User: Which surface of the plasmid stabilization system protein from Cyanophyceae is the site for this nanobody?

Target: MTVQFREKALMAYETMPSSQKNRVSKVIKQLDVDKSQSLKSDKLEDTDTWVVRVDPTVRLLFKKTDQGFLIIDIIDRKKEDYS

Starting nanobody: QVQLQESGGGLVQAGGSLRLSCAASGRFFELLVFGWYRQAPGKEREFVATISISDRTNYADSVKGRFTISRDNAKNTVYLQMNSLKPEDTAVYYCAATVPYYRGTRLRGPSDYQYWGQGTQVTVSS

Here is the predicted structure of the unmutated complex.
């Protein structure tokens, strides 16, 4: 088992439509088999956080851990507010 | 909230086969790790098989080659196919599930599973 979740990421996942959940689940499954190199991911500047583009609006944020990956958030850019 | 219900237990002769089912209801099915555990009278629950969210499987040595765990995400169901059954396989079989919340580098065991079914009896006669 190589993938773990923060509660925020699970709550975000729960609120997604089924089609987005399916796409997010595929990315998570790829991380679970330790195939992050096959994903188009970028490391956020000055952090240990990586971002994967799940689709045009959805981003999955993760960190590397001793046992694999920690999914810290899933963001839908369509619903993002300016602050 | 996840609810688990096992079915498919029963009495079978040694050398026979059974297939256990674990119907899962609730949230997060595709993100759950599932396991099968068993408990004979007077013994602690012991690991039988597990399946990860990416369908990677692992088995106790005592059941390798005879038991197969699988999952069907469309039906929200996990299976345990048990072949070449032996009297030693007699136990109550439990389905277990968890979302792998971050816990650091701890070893996983029965105490790490959040959700459990009520169990189904498997009895293998000689």

Reply: The site spans the target's N-terminal strand, the helical stretches that follow it and part of a later strand. All structures and binding changes here are predictions, not measurements. Residues are numbered sequentially along each chain, without an antibody numbering scheme.

User: Is the nanobody's Arg27Met variant a weaker or stronger partner for the target?

Reply: Weaker, it is predicted. The mutation removes a positive charge from CDR1, but neither version can be placed reliably on the target, so contacts cannot explain the drop. The starting design remains the running best.

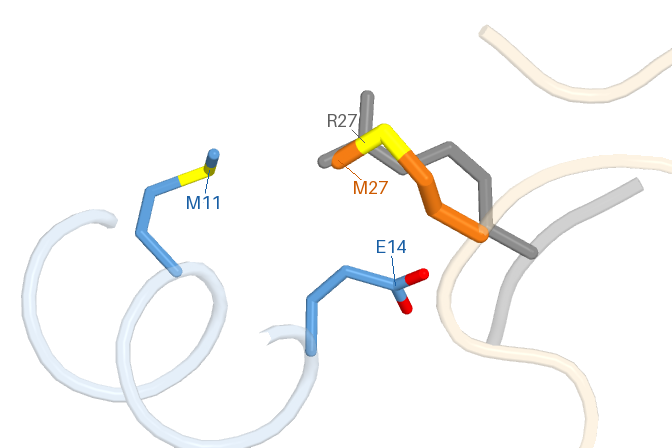
Arg27Met, with the old side chain gray, the new one orange, and target Met11 and Glu14 blue. These views use one predicted model apiece and draw its polar contacts as dashes; the text follows the consensus of the predictions, so the two can differ.

User: Does Arg27Leu + Ser52Lys hold on more tightly?

Reply: Seemingly not; its predicted grip loosens. There is again no dependable pose, and the effects of the CDR1 and CDR2 mutations cannot be separated. Neither is kept.

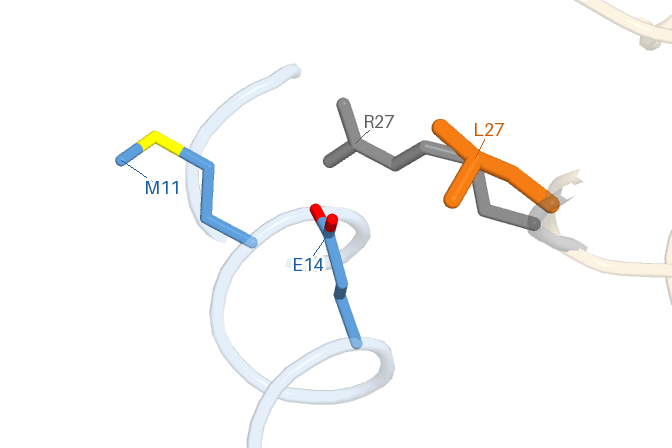
Arg27Leu with target Met11 and Glu14.

User: Will Tyr102Glu + Gly104Ser let the binder engage more strongly?

Reply: Yes, more strongly in the prediction, and a credible pose emerges. In CDR3, Glu102 makes a backbone-to-backbone hydrogen bond with target Phe5, forms a salt bridge with target Arg6 and rests against target Leu70. Binder Ser104 has a backbone hydrogen bond to target Gln4. The charge pairing, unavailable to tyrosine, plausibly helps, though either mutation could contribute. This becomes the running best.

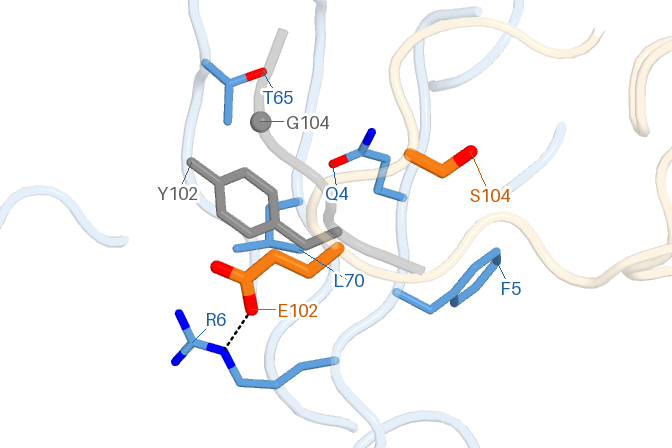
Tyr102Glu + Gly104Ser with target Gln4, Phe5, Arg6 and Leu70.

User: Would you expect Ser54Arg + Glu102Ser to help?

Reply: No, it is expected to hinder engagement severely. Ser54 in CDR2 was hydrogen-bonded to target Asp32 and nestled against it, while binder Glu102 paired with target Arg6. The variant has no trustworthy pose. Added bulk, lost charge or both may be responsible, and the pair is dropped.

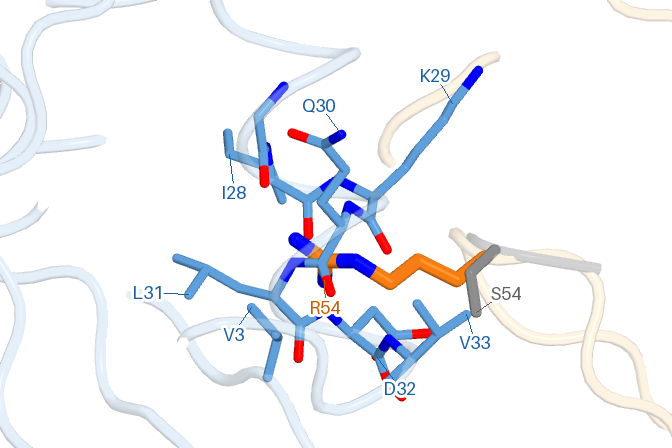
Ser54Arg laid onto the earlier pose, with target residues including Lys29, Asp32 and Val33.

User: Can I order Ser54Met without worrying about losing binding?

Reply: No, predicted binding drops sharply, and the pose becomes uncertain. Methionine lacks serine's hydroxyl for bonding to target Asp32 and is probably too large for this spot. Serine stays.

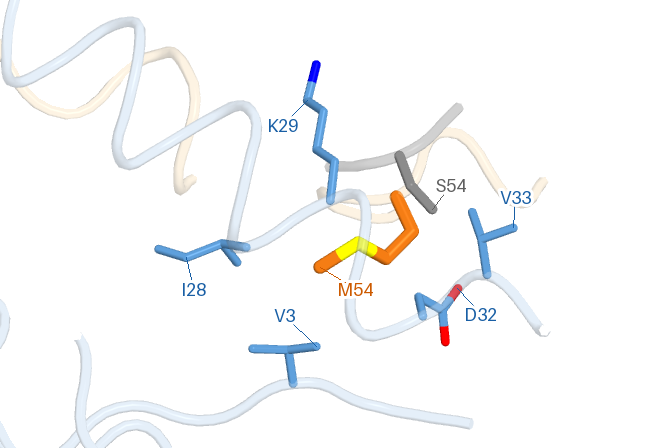
Ser54Met with target Val3, Ile28, Lys29, Asp32 and Val33.

User: Is Leu31Val a weaker or stronger partner?

Reply: Far weaker, by prediction. Leu31 in CDR1 lies against a hydrophobic patch formed by target Phe5, Tyr13 and Ile28. Valine is also nonpolar, but it is shorter and branches nearer the backbone, so it may not reach the patch. No reliable pose remains, and leucine is retained.

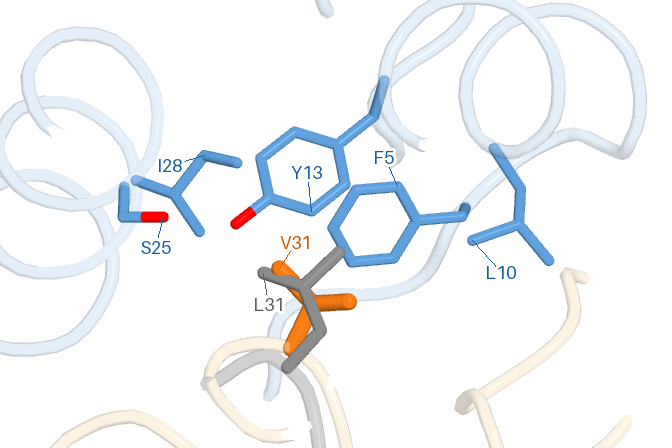
Leu31Val with target Phe5, Leu10, Tyr13 and Ile28.

User: Does Val99Trp hold the target more tightly?

Reply: Seemingly not; its modelled grip loosens greatly. Val99 in CDR3 sits against target Phe5 and Leu10, whereas the tryptophan variant finds no convincing placement. Its large ring may overfill a space that suits valine. The running best is unchanged.

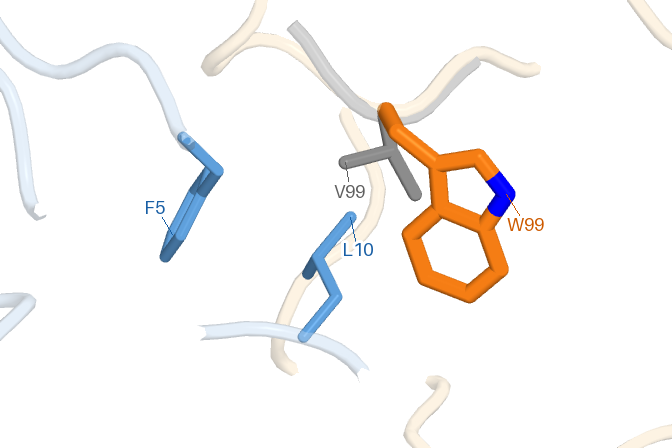
Val99Trp laid onto the earlier pose, with target Phe5 and Leu10.

User: Will Thr105Asn make engagement stronger?

Reply: No, it is predicted to engage about as strongly. Thr105 in CDR3 leans on target Gln67, while asparagine makes no lasting contact, which suggests that this interaction is worth little. The mutation is not carried forward.

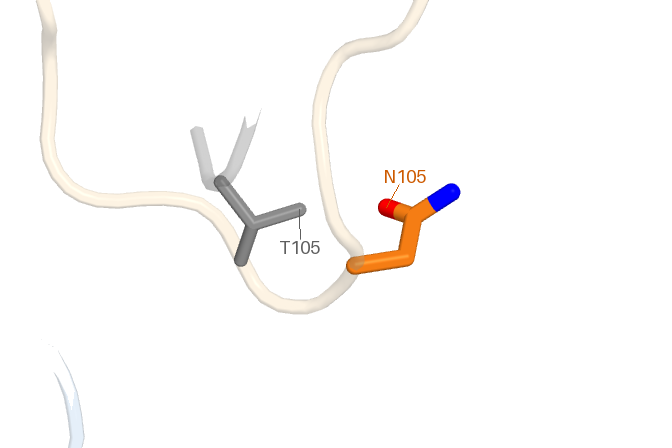
Thr105Asn, with the old binder laid onto the new pose and no target residue near enough to draw.

User: Would you expect Leu31Met + Arg103Leu to help?

Reply: No, the prediction is that it hinders engagement badly. Binder Leu31 occupied the hydrophobic patch, and Arg103 in CDR3 had a backbone hydrogen bond to target Gln4. With both replaced, the pose is unresolved. Flexible methionine might fit the patch less well, but the loss cannot be assigned to either mutation. Both are discarded.

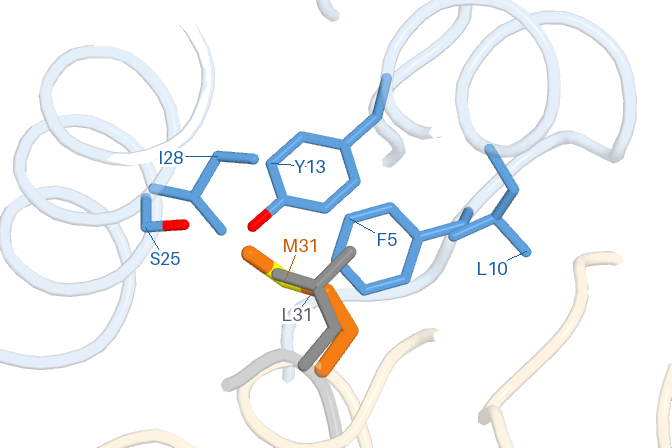
Leu31Met with target Phe5, Leu10, Tyr13 and Ile28.

User: Can I order Glu30Asp without risking binding?

Reply: Yes, binding is predicted to improve. Glu30 in CDR1 hydrogen-bonds to target Ser25, and aspartate keeps that bond while also settling against the serine. The same charge on a shorter side chain seems to give a snugger fit. Asp30 joins the running best.

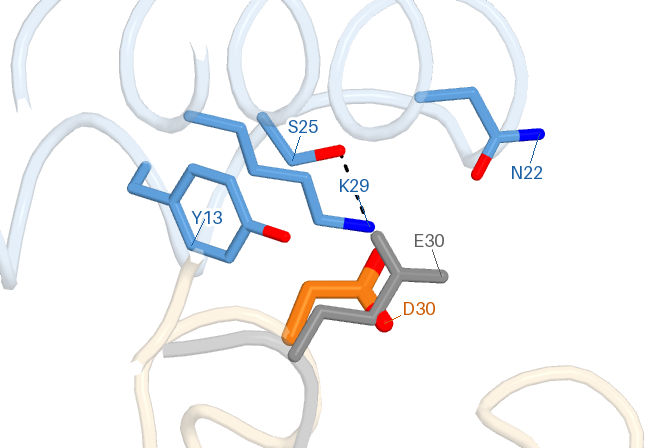
Glu30Asp with target Tyr13, Asn22, Ser25 and Lys29.

User: Does Ser54Asn make a weaker or stronger partner?

Reply: A much weaker one, as modelled. Serine's hydrogen bonding to target Asp32 gives way to an uncertain pose. Asparagine can form hydrogen bonds too, so polarity alone appears insufficient, and size may be the obstacle. It is not adopted.

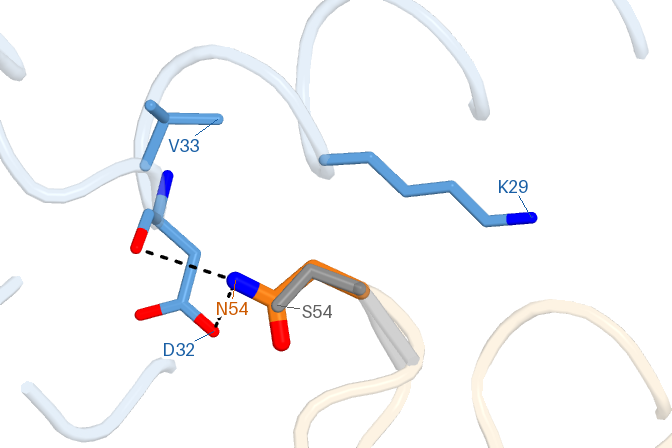
Ser54Asn with target Lys29, Asp32 and Val33.

User: Does Ser54Pro + Tyr101Leu hold on more tightly?

Reply: Seemingly not; its computed grip is far looser. Binder Ser54 met target Asp32, and Tyr101 in CDR3 lay against target Leu10, but the variant cannot be positioned with confidence. Proline restricts the backbone and removes its amide hydrogen, while leucine gives up an aromatic ring. Either could matter, and neither is kept.

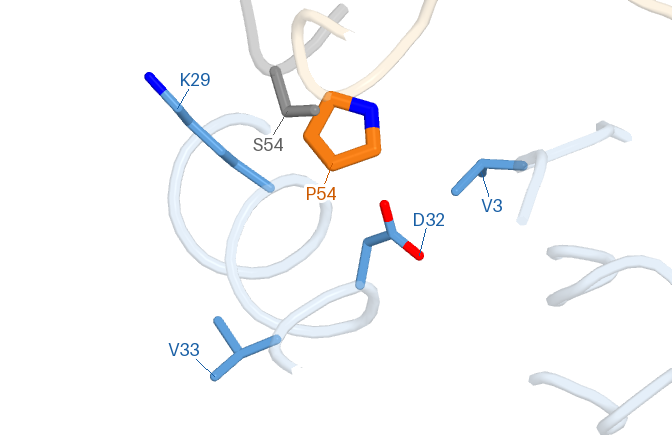
Ser54Pro with target Val3, Lys29, Asp32 and Val33.

User: Will Glu102Thr let the binder engage more strongly?

Reply: No, far less strongly in the prediction, with no dependable pose. Threonine could in principle keep the backbone bond to target Phe5, but it cannot form the salt bridge with target Arg6 and may not reach target Leu70. This single mutation suggests that the glutamate side chain itself matters. Glu102 stays.

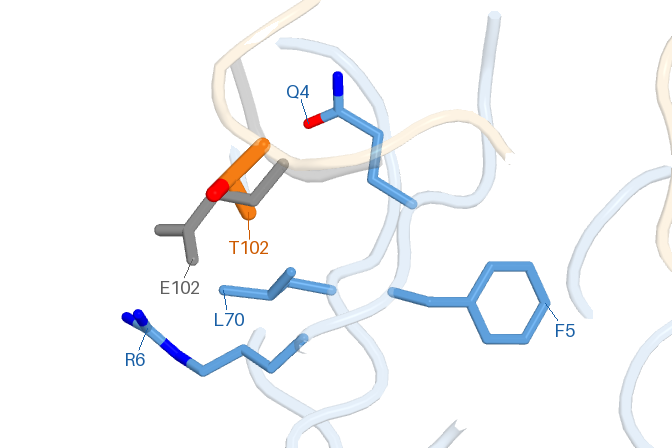
Glu102Thr with target Gln4, Phe5, Arg6 and Leu70.

User: Would you expect Arg103Asn + Thr105Gly to help?

Reply: Yes, it is expected to help. In the running best, these CDR3 residues only graze the target, Arg103 at target Gln4 and Thr105 at target Gln4 and Gln67. Their replacements merely brush that same Gln4, so the contacts do not explain the gain. Both mutations are carried forward.

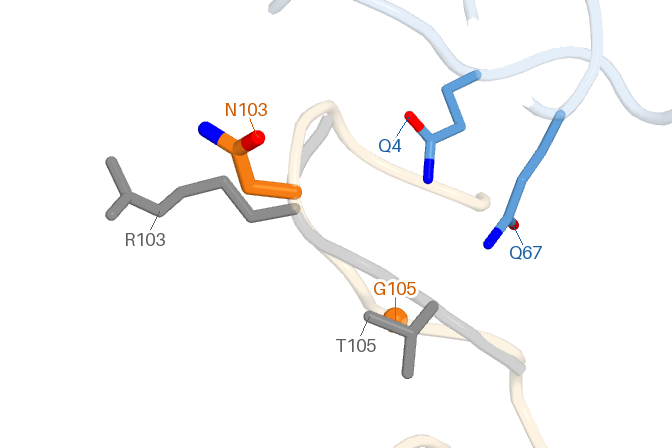
Arg103Asn + Thr105Gly with target Gln4 and Gln67.

User: Can I order Ser54Gly without worrying about losing binding?

Reply: Yes, predicted binding improves. Glycine gives up serine's side-chain hydrogen bond and packing with target Asp32 but keeps the backbone hydrogen bond. Binder Asp55 gains a salt bridge with target Lys29, while binder Val99 loses contact with target Phe5. A smaller, more flexible residue may let CDR2 settle differently, consistent with the poor showing of larger ones here. This is the new running best.

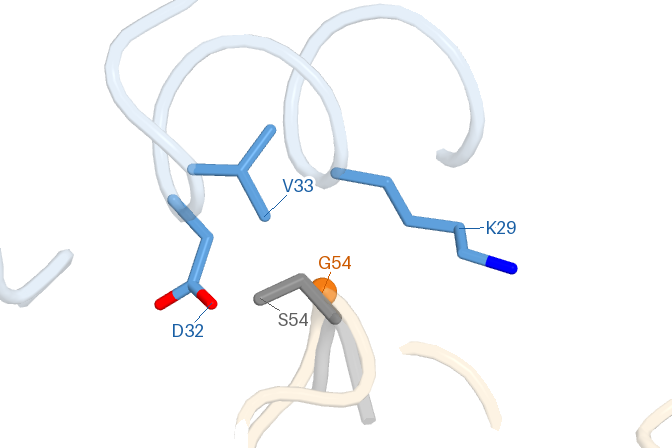
Ser54Gly with target Lys29, Asp32 and Val33.

User: Is Ser52Ile + Glu102Asp a weaker or stronger partner?

Reply: Far weaker, it is predicted, and without a reliable pose. Isoleucine cannot make binder Ser52's hydrogen bond to target Asp32. Aspartate keeps binder Glu102's charge but may fall short of target Arg6. The effects cannot be separated, and both mutations are dropped.

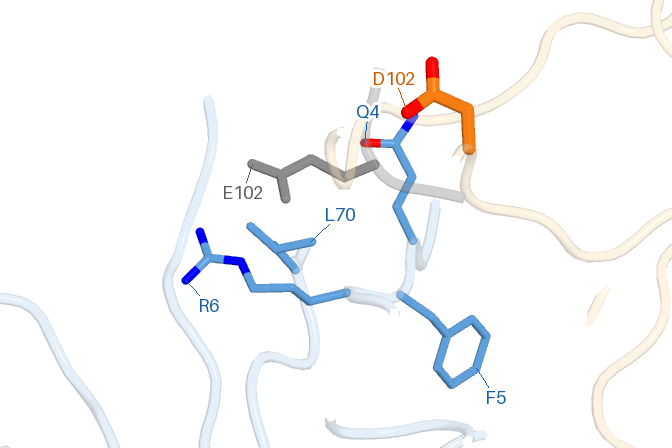
Glu102Asp laid onto the earlier pose, with target Gln4, Phe5, Arg6 and Leu70.

User: Which design is best overall, and what does this target want from a binder?

Reply: The best carries Glu30Asp + Ser54Gly + Tyr102Glu + Arg103Asn + Gly104Ser + Thr105Gly. It is predicted to bind far better than the start, with moderate confidence in its interface.

Final nanobody: QVQLQESGGGLVQAGGSLRLSCAASGRFFDLLVFGWYRQAPGKEREFVATISIGDRTNYADSVKGRFTISRDNAKNTVYLQMNSLKPEDTAVYYCAATVPYENSGRLRGPSDYQYWGQGTQVTVSS

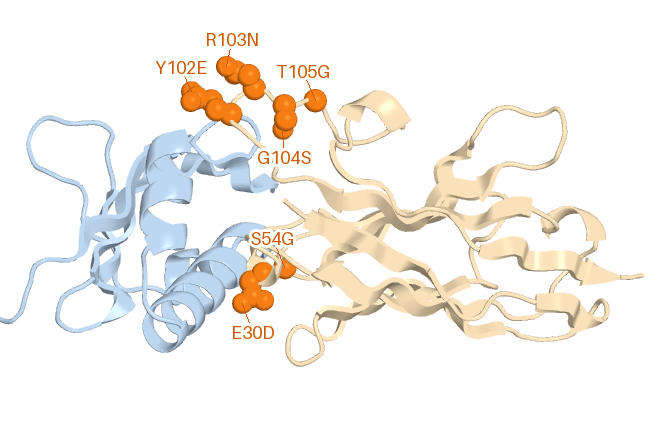
The final complex, with the target pale blue, the binder pale orange and side chains that differ from the start as orange spheres.

The predictions favor a closely fitted hydrophobic center. Binder Phe28, Leu31, Ile53, Val99 and Tyr101 together cover target Phe5, Leu10, Tyr13 and Ile28. Beside them, binder Pro100 and Glu102 bond to the backbone of target Phe5, and the glutamate reaches target Arg6.

Around that center, they favor complementary polar groups. Binder Arg27 pairs with target Glu14, the short acid Asp30 meets target Ser25, and binder Asp55 pairs with target Lys29. Binder Ser52, Gly54 and Arg56 converge on target Asp32. Binder positions 28, 53, 55, 56 and 100 are never varied, so their roles rest on modelled contacts alone.

The predictions argue against anything larger than serine at binder position 54, valine in place of Leu31, tryptophan in place of Val99, and removing the charge at 27 or 102. Binder positions 103 and 105, at the fringe of the interface, appear to leave more room for change.